Sequence changes in a minibinder against an SRPBCC family protein

The target is an SRPBCC family protein, or possibly one domain of it, from a Euryarchaeota archaeon.

Target sequence: MSSLLTPGPMRRPRHQSSPAIGGLTKDPSAVGLIGPNSLDGPMSFTRTAVIRATPERVFSVLADLGQTKQWMPAVQNIDNVTPGPFRLGTAWKETRKAGKRTMESAIQVALYRPPSQLGLQVNGRAMKGQMTFTLAPKEGGTEVHYAAQMSGKGLFRLVSGMMNRMMAEEDHDILDRLRGQVERGR

Starting binder sequence: GTKTAYATLRKPNSDGNIITVANLKLEKDLDTGELTLDIDPNPEAGPIDIDSFFEIMDLLEAIAEELDQ

Folding the sequences together gives this model.
């Protein structure tokens, strides 16, 4: 329930200076992998689903900030929305619950091609990211491809792999939730 | 040369006992300014959850500040 944070240099864990204890890569979410000449960009989390609605209907749900809290339960509040219609450059402040904490991020529409593509940039104090929805007609409805990634800013780049894995766990069912929202309003 | 700081995240487990969740070691190369982070999770504490992730970020910020002293 509560955490015990270890401030300052007064603590000496058993694992300090010893590579033989605990194994430094045992948790794949804890440390990024290093390879010579690796050009690993941000790791992306992706999902694909077919939703039984038109691309226009699916896109309308994605582009309606009034519905966001209904299918994205971690979103607690949306403020400071750019006036006017939802469009390229529309921005807002999004407050999300993440465990016991809340996080604020600036969100901006960075790709806007209705009804086929919506891309969002996410920018918080310690981290940034992007989310893209790509919609194509498919027999039986719309094929939706979701891609997302988070990267640390400055110091927090050292945990970008873990951030991406946390995003993947938080959003593993995002297209199921979208489907539910779209089909509720059919 | 290098400068090193350590931190440990400890939390109650399901039995109420305080257990180590992860050990952090942050190293700064004093010539280049480059940072190297090693996180050593305790398998007995289970996977790092979202609350522990943010507590690790707090610890990382604290030990990075220590290295700048």
């Amino acid at each position: 329930m509560s955490s015990l944070l270890t401030p300052g240099p007064m603590r000496r864990p058993r694992h300090q200076s010893s590579p033989a204890i605990g194994g430094l890569t045992k948790d794949p979410s804890a440390v990024g992998l290093i390879g010579p000449n690796s050009l690993d960009g941000p790791m992306s989390f992706t999902r694909t689903a077919v939703i039984r609605a038109t691309p226009e209907r699916v896109f309308s749900v994605l582009a309606d900030l009034g519905q966001t809290k209904q299918w994205m339960p971690a979103v607690q509040n949306i403020d400071n929305v750019t006036p006017g219609p939802f469009r390229l450059g529309t921005a807002w402040k999004e407050t999300r619950k993440a465990g016991k904490r809340t996080m604020e991020s600036a969100i901006q529409v960075a790709l806007y091609r209705p009804p086929s593509q919506l891309g969002l940039q996410v920018n918080g104090r310690a981290m940034k990211g992007q989310m893209t929805f790509t919609l194509a007609p498919k027999e039986g409805g719309t094929e939706v491809h979701y891609a997302a990634q988070m990267s640390g800013k400055g110091l927090f780049r050292l945990v970008s792999g873990m951030m991406n894995r946390m995003m993947a766990e938080e959003d593993h069912d995002i297209l199921d939730r979208l489907r539910g929202q779209v089909e509720r309003g059919r | 040369g290098t400068k090193t700081a350590y931190a440990t995240l400890r939390k109650p487990n399901s039995d109420g006992n305080i257990i180590t969740v992860a050990n952090l070691k942050l190293e700064k190369d004093l010539d280049t300014g480059e940072l190297t982070l090693d996180i050593d999770p305790n398998p007995e504490a289970g996977p790092i959850d979202i609350d522990s992730f943010f507590e690790i970020m707090d610890l990382l910020e604290a030990i990075a500040e220590e290295l700048d002293q």

All structures and binding outcomes here were predicted by computer, and none was measured.

Round 1. The starting binder, the first baseline, received Phe54→Ile and Leu60→Tyr in its helix. Phe54 had rested against target Ala98, Arg101 and Met103, and Leu60 against target Leu155. The pair probably impaired binding severely. No reliable complex emerged, so the contacts offered no explanation, and the baseline stood.

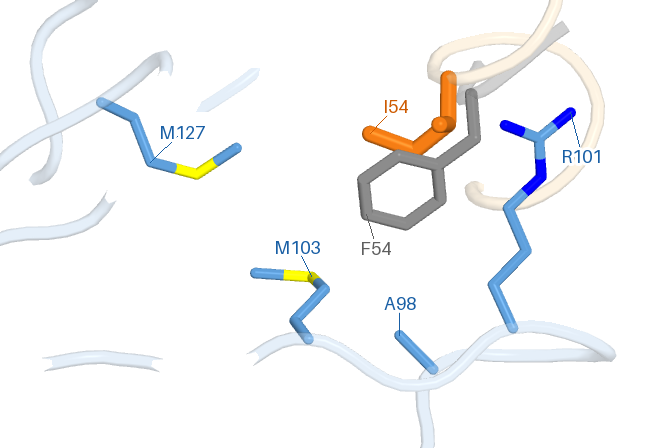
Phe54→Ile, laid onto the earlier pose near target Ala98, Arg101 and Met103, with the old side chain gray, the new one orange and target residues blue. Only one of the repeated predictions is pictured each time, with dashes for its possible hydrogen bonds; the text goes by what most predictions agree on, which may be fewer bonds.

Round 2. Phe53→Glu and Met57→Phe altered neighboring turns of the helix. Phe53 had touched target Val159, Met162, Met163 and Met166, and Met57 had touched target Phe156. Predicted recognition of the target was poorer than the baseline's. In a shifted pose, Glu53 kept only Met162 and Met166, while Phe57 added Val159 and Met163. A carboxylate on this greasy surface may have cost more than the new ring returned.

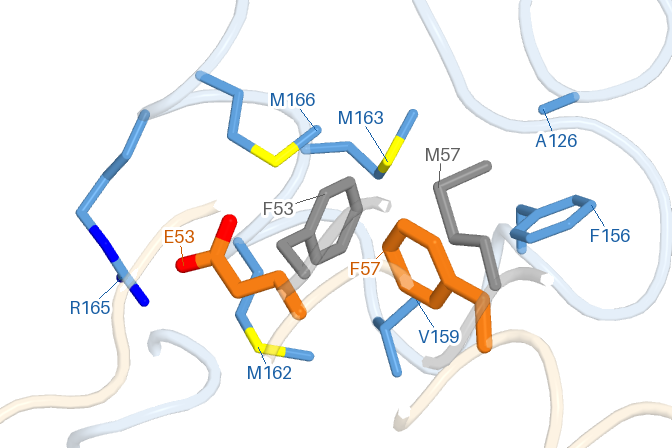
Phe53→Glu and Met57→Phe near target Phe156, Val159, Met162, Met163 and Met166.

Round 3. Pro41→Ser changed a third-strand residue with no consistent target contact, and Phe53→Pro replaced the ring on the target's methionine patch. Adding these changes was expected to make binding much weaker. The binder shifted, Ser41 grazed target Thr25, Asp27, Ala30 and Val31, and Pro53 reached only Met162. Lost hydrophobic coverage likely outweighed a new salt bridge from binder Asp38 to target Lys26.

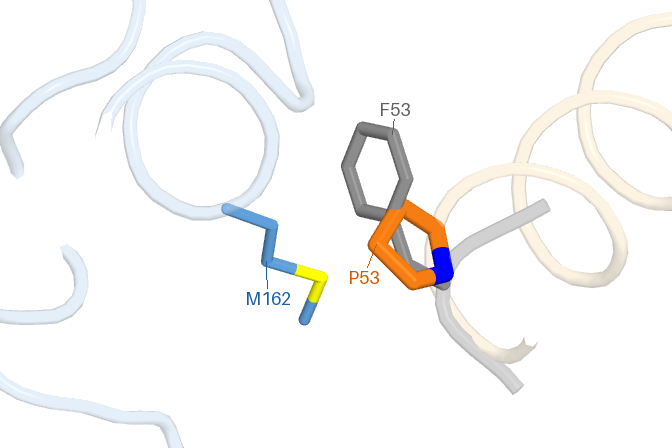
Phe53→Pro beside target Met162, with the old binder laid onto the new pose.

Round 4. Ile48→Pro fell in a loop and Glu61→Pro in the helix. Ile48 had only brushed target Met162 and Met166, and Glu61 target Leu155. Predicted binding strength grew, and this variant became the baseline. In a different pose, Pro48 packed against Met162, and Pro61 against Leu155 and Phe156. Proline often disturbs a helix, but its nonpolar ring may have suited these partners better than a charge did.

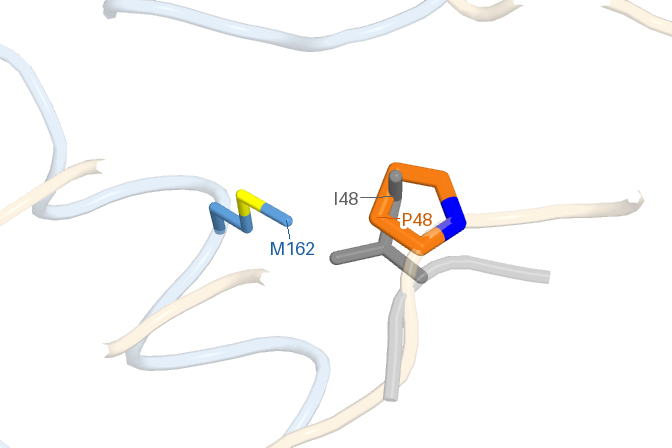
Ile48→Pro beside target Met162, with the old binder laid onto the new pose.

Round 5. Pro61→Glu restored the original residue opposite target Leu155 and Phe156, while Asp68→Ala changed a helix position with no lasting contact. Computationally, this binder bound less favorably than the baseline. It took another pose, with Glu61 touching only Phe156 and Ala68 still off the target. Reduced packing at position 61 was the likelier cause.

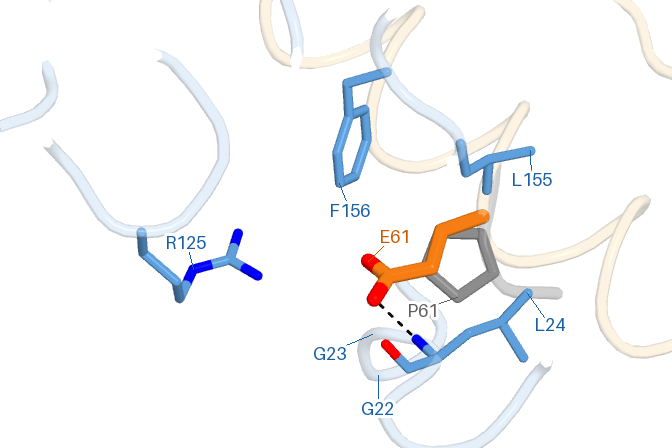
Pro61→Glu near target Leu155 and Phe156, with the old binder laid onto the new pose.

Round 6. Pro61→Glu, again removing the ring from target Leu155 and Phe156, was paired with Lys3→Arg, a first-strand position outside the interface. All told, the variant was predicted to bind more weakly. The pose changed, Glu61 merely skimmed Leu155, and Arg3 found no steady partner. Two losses sharing one change suggested that proline helped this baseline.

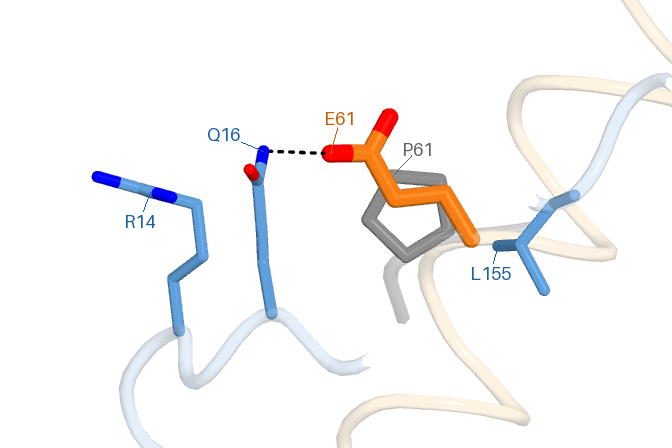
Pro61→Glu near target Leu155, Arg14 and Gln16, with the old binder laid onto the new pose.

Round 7. Ile56→Val shortened a helix residue lying against target Met162, and Asp58→Gln neutralized the salt-bridge partner of target Arg101. Together they probably damaged binding badly. The binder moved: Val56 scarcely reached target Val159, Gln58 held Arg101 by a hydrogen bond, and binder Ile50 left target Met166. Both the lost charge pairing and the thinner packing could have contributed.

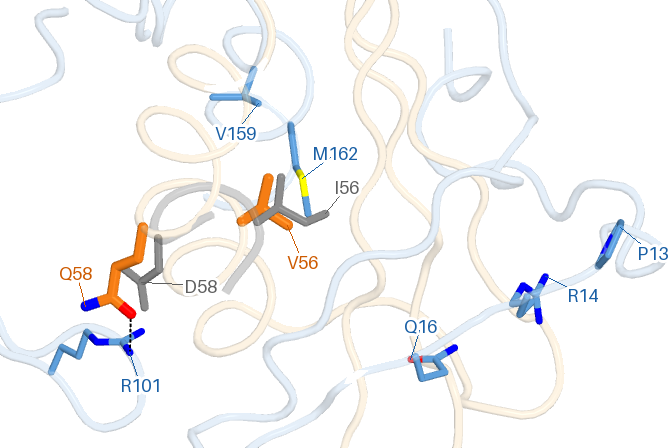
Ile56→Val and Asp58→Gln near target Arg101, Val159 and Met162.

Round 8. Ala7→Gln changed a first-strand residue without a regular contact, and Met57→Ile changed one touching target Phe156. Modelled recognition fell below that of the baseline. The pose differed, but Ile57 still met Phe156 and Gln7 made no steady contact, so these contacts did not explain the loss.

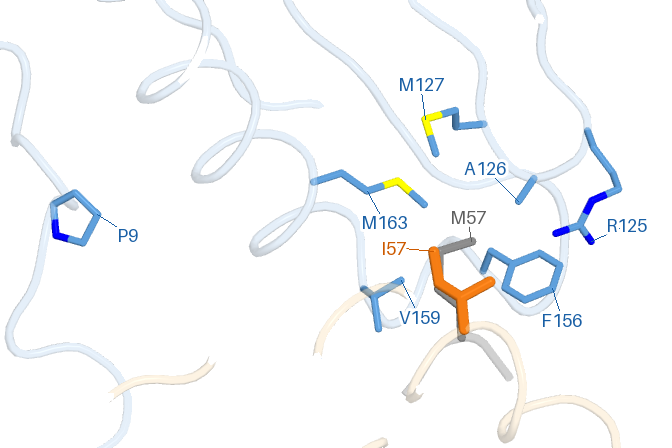
Met57→Ile near target Met127, Phe156, Val159 and Met163.

Round 9. Leu37→Asp and Leu60→Gln made two binder leucines polar. Leu37, in the third strand, had packed against target Leu158, and Leu60 against target Leu155 and Phe156. These changes were expected to weaken binding greatly. No dependable pose was found. Polar groups would plausibly be costly to bury against this hydrophobic target helix, though the binder's own fold might also have suffered.

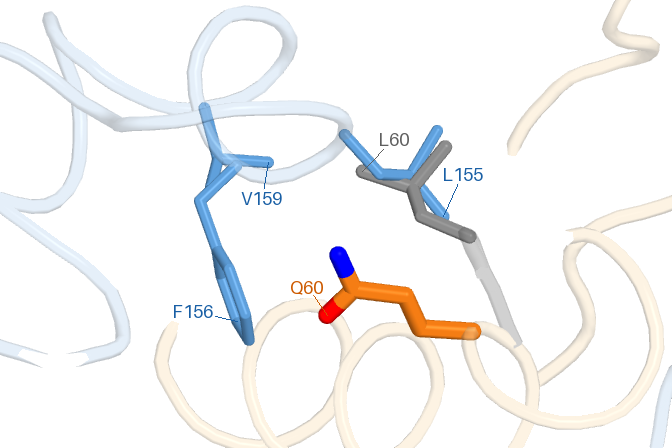
Leu60→Gln near target Leu155, Phe156 and Val159.

Round 10. Pro48→Ile restored the original loop residue beside target Met162, and Phe53→Met replaced the ring covering target Val159, Met162, Met163 and Met166. Computed binding strength rose, making this the new baseline, with Pro61 retained. After a shift in pose, Ile48 packed on Met162, Met53 touched all three methionines, and binder Met57 gained Val159. A flexible nonpolar chain may have fitted the patch better than a rigid ring, but neither change was tested alone.

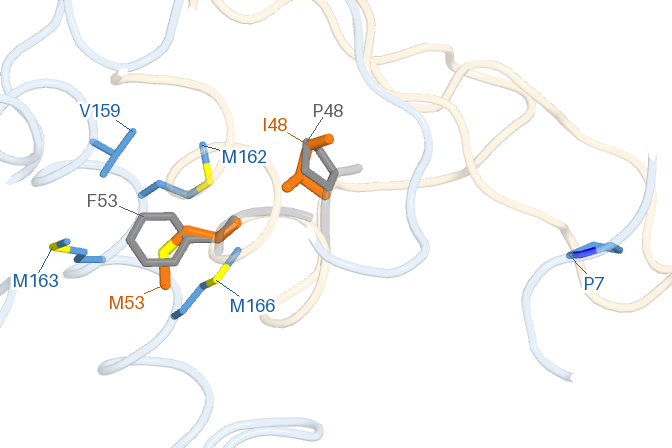
Pro48→Ile and Phe53→Met near target Val159, Met162, Met163 and Met166.

Round 11. Glu55→Asp shortened a helix residue touching target Ala20, and Pro61→Glu replaced the proline against target Leu155 and Phe156. Computationally, this binder bound comparably to the baseline, which was kept. In a different pose, Glu61 touched only Phe156, while Asp55 formed a salt bridge with target Arg101. That bridge may have offset the lost packing, or proline may have mattered less in this background.

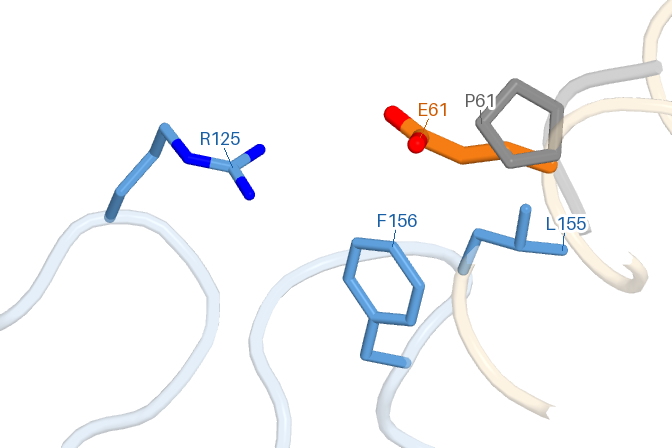
Pro61→Glu near target Arg125, Leu155 and Phe156, with the old binder laid onto the new pose.

Round 12. Ile18→Val trimmed a second-strand residue then away from the target. Asp51→Trp replaced a helix residue that lay against target Gly99 and Lys100 and hydrogen-bonded to the Lys100 backbone. Overall, the variant was predicted to bind far more weakly. Neither new residue held a contact, and as the pose shifted, binder Tyr6 lost target Thr25 and Pro28. Tryptophan was probably too bulky to take over the small polar residue's role at this target loop.

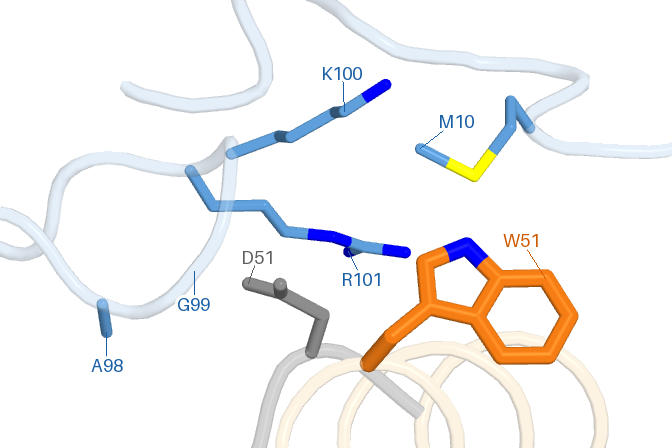
Asp51→Trp near target Ala98, Gly99, Lys100 and Arg101.

Round 13. Leu9→Val changed a first-strand residue that grazed target Ile21 and Gly22, and Leu60→Tyr enlarged the one against target Leu155 and Phe156. The combination probably impaired binding heavily. As in rounds 1 and 9, no convincing pose appeared. The shared loss of Leu60 hinted that this site favored a medium-sized aliphatic side chain.

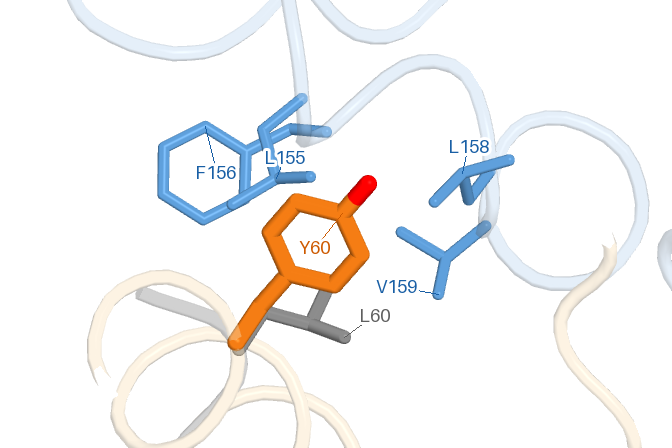
Leu60→Tyr, laid onto the earlier pose near target Leu155, Phe156, Leu158 and Val159.

Round 14. Phe54→Leu and Met57→Ile both kept hydrophobic character. Phe54 had touched target Ala98, Arg101 and Met103, and Met57 target Phe156, Val159 and Met163. Predicted recognition was far poorer than the baseline's. Leu54 traded Met103 for Met166, Ile57 traded Val159 for Met162 and Met166, and binder Tyr6 came away from target Thr25 and Pro28. The shifted pose suggested that shape mattered here as well as hydrophobicity.

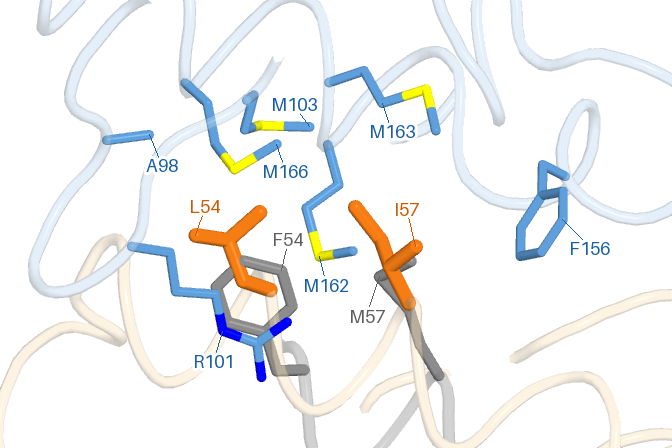
Phe54→Leu and Met57→Ile near target Ala98, Arg101, Phe156, Met162, Met163 and Met166.

Round 15. Leu9→Phe enlarged the residue skimming target Ile21 and Gly22, while Phe54→Met removed the ring from target Ala98, Arg101 and Met103. Adding the pair was expected to make binding much weaker. The binder docked differently, with Phe9 on target Ser3 and Leu5, and Met54 keeping only Arg101 and Met103. With rounds 1 and 14, this suggested that a flat ring fitted beside Arg101 better than a nonaromatic chain.

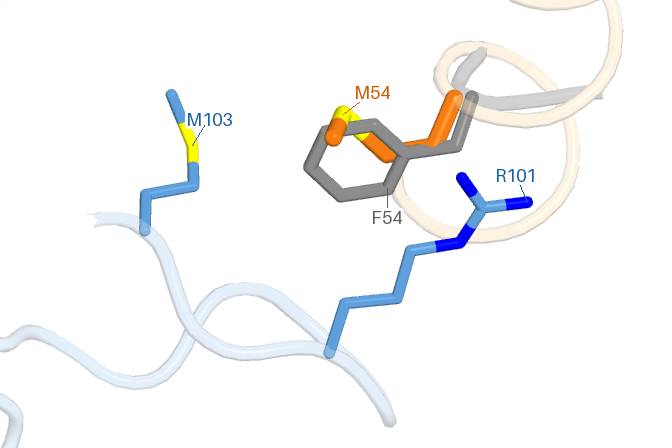
Phe54→Met near target Arg101 and Met103, with the old binder laid onto the new pose.

Round 16. Ile39→Tyr changed a third-strand residue on target Met162. Glu66→Ile changed a helix residue that touched target Leu24 and formed a salt bridge with target Lys26. Predicted binding strength shrank. Tyr39 moved to target Asn37 and Leu39, making a backbone hydrogen bond to Asn37, and Ile66 kept only Leu24. The shift also broke backbone hydrogen bonds from binder Thr8 and Arg10 to target Gly23 and Ile21. New packing on target Ile34 apparently did not repay these losses.

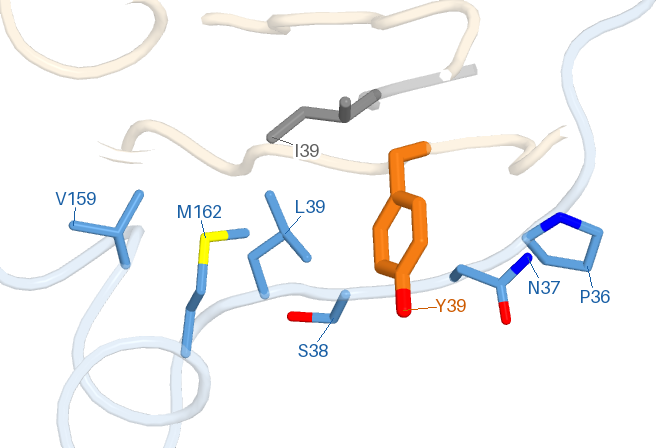
Ile39→Tyr near target Asn37, Leu39 and Met162.

Round 17. Tyr6→Phe removed the hydroxyl from a first-strand residue that paired with the backbone of target Thr25 and packed against Thr25 through Pro28 and Val31. Glu55→Ala shortened the residue touching target Ala20. All told, predicted binding was about the same, and the baseline stayed. The pose shifted, Phe6 only brushed target Pro9 and Met10, Ala55 grazed target Leu5 and Arg101, and the strand pairing was lost. The contacts did not explain why this cost so little.

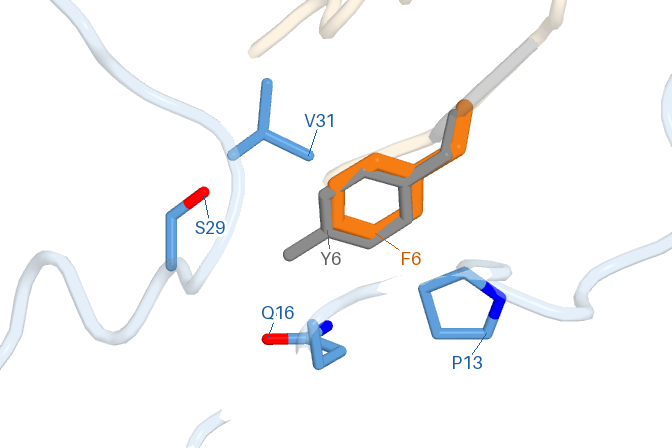
Tyr6→Phe near target Pro13, Gln16, Ser29 and Val31, with the old binder laid onto the new pose.

The best design came from round 10 and differed from the start only by Phe53→Met and Glu61→Pro. Its interface was modelled with confidence, and it was predicted to bind far better than the starting binder.

Final binder sequence: GTKTAYATLRKPNSDGNIITVANLKLEKDLDTGELTLDIDPNPEAGPIDIDSMFEIMDLLPAIAEELDQ

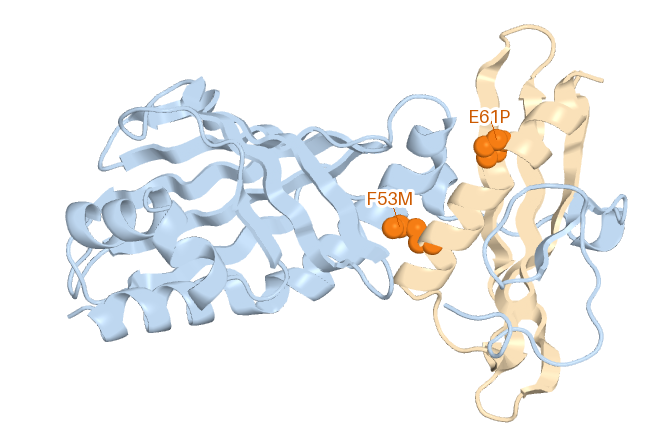
The final complex, with the target pale blue, the binder pale orange and the side chains that differ from the start as orange spheres.

The predictions favored nonpolar coverage of the target helix running from Leu155 to Met166. Binder Leu60 and Pro61 covered Leu155 and Phe156, with Ala64 also on Leu155. Binder Leu35 and Leu37 met Leu158, while Ile39, Ile48, Ile50, Met53 and Met57 shared the surface formed by Val159 and the three methionines. Beside this, the target's Ala98 to Met103 segment favored an aromatic ring at binder position 54, a small hydrogen-bonding acid at 51, and an acid at 58 to pair with Arg101. Binder Glu66 supplied another salt bridge, to target Lys26. Binder Tyr6, Thr8 and Arg10 paired with the target backbone at Thr25, Gly23 and Ile21, although one variant lost that pairing with little predicted penalty.

The predictions argued against glutamate or proline at binder position 53, nonaromatic residues at 54, isoleucine at 57, polar or bulky residues at 60, and tryptophan at 51. Glutamate at 61 was never favored, though it was tolerated alongside Asp55. Every change came with a partner and the pose often moved, so each of these preferences remains an inference.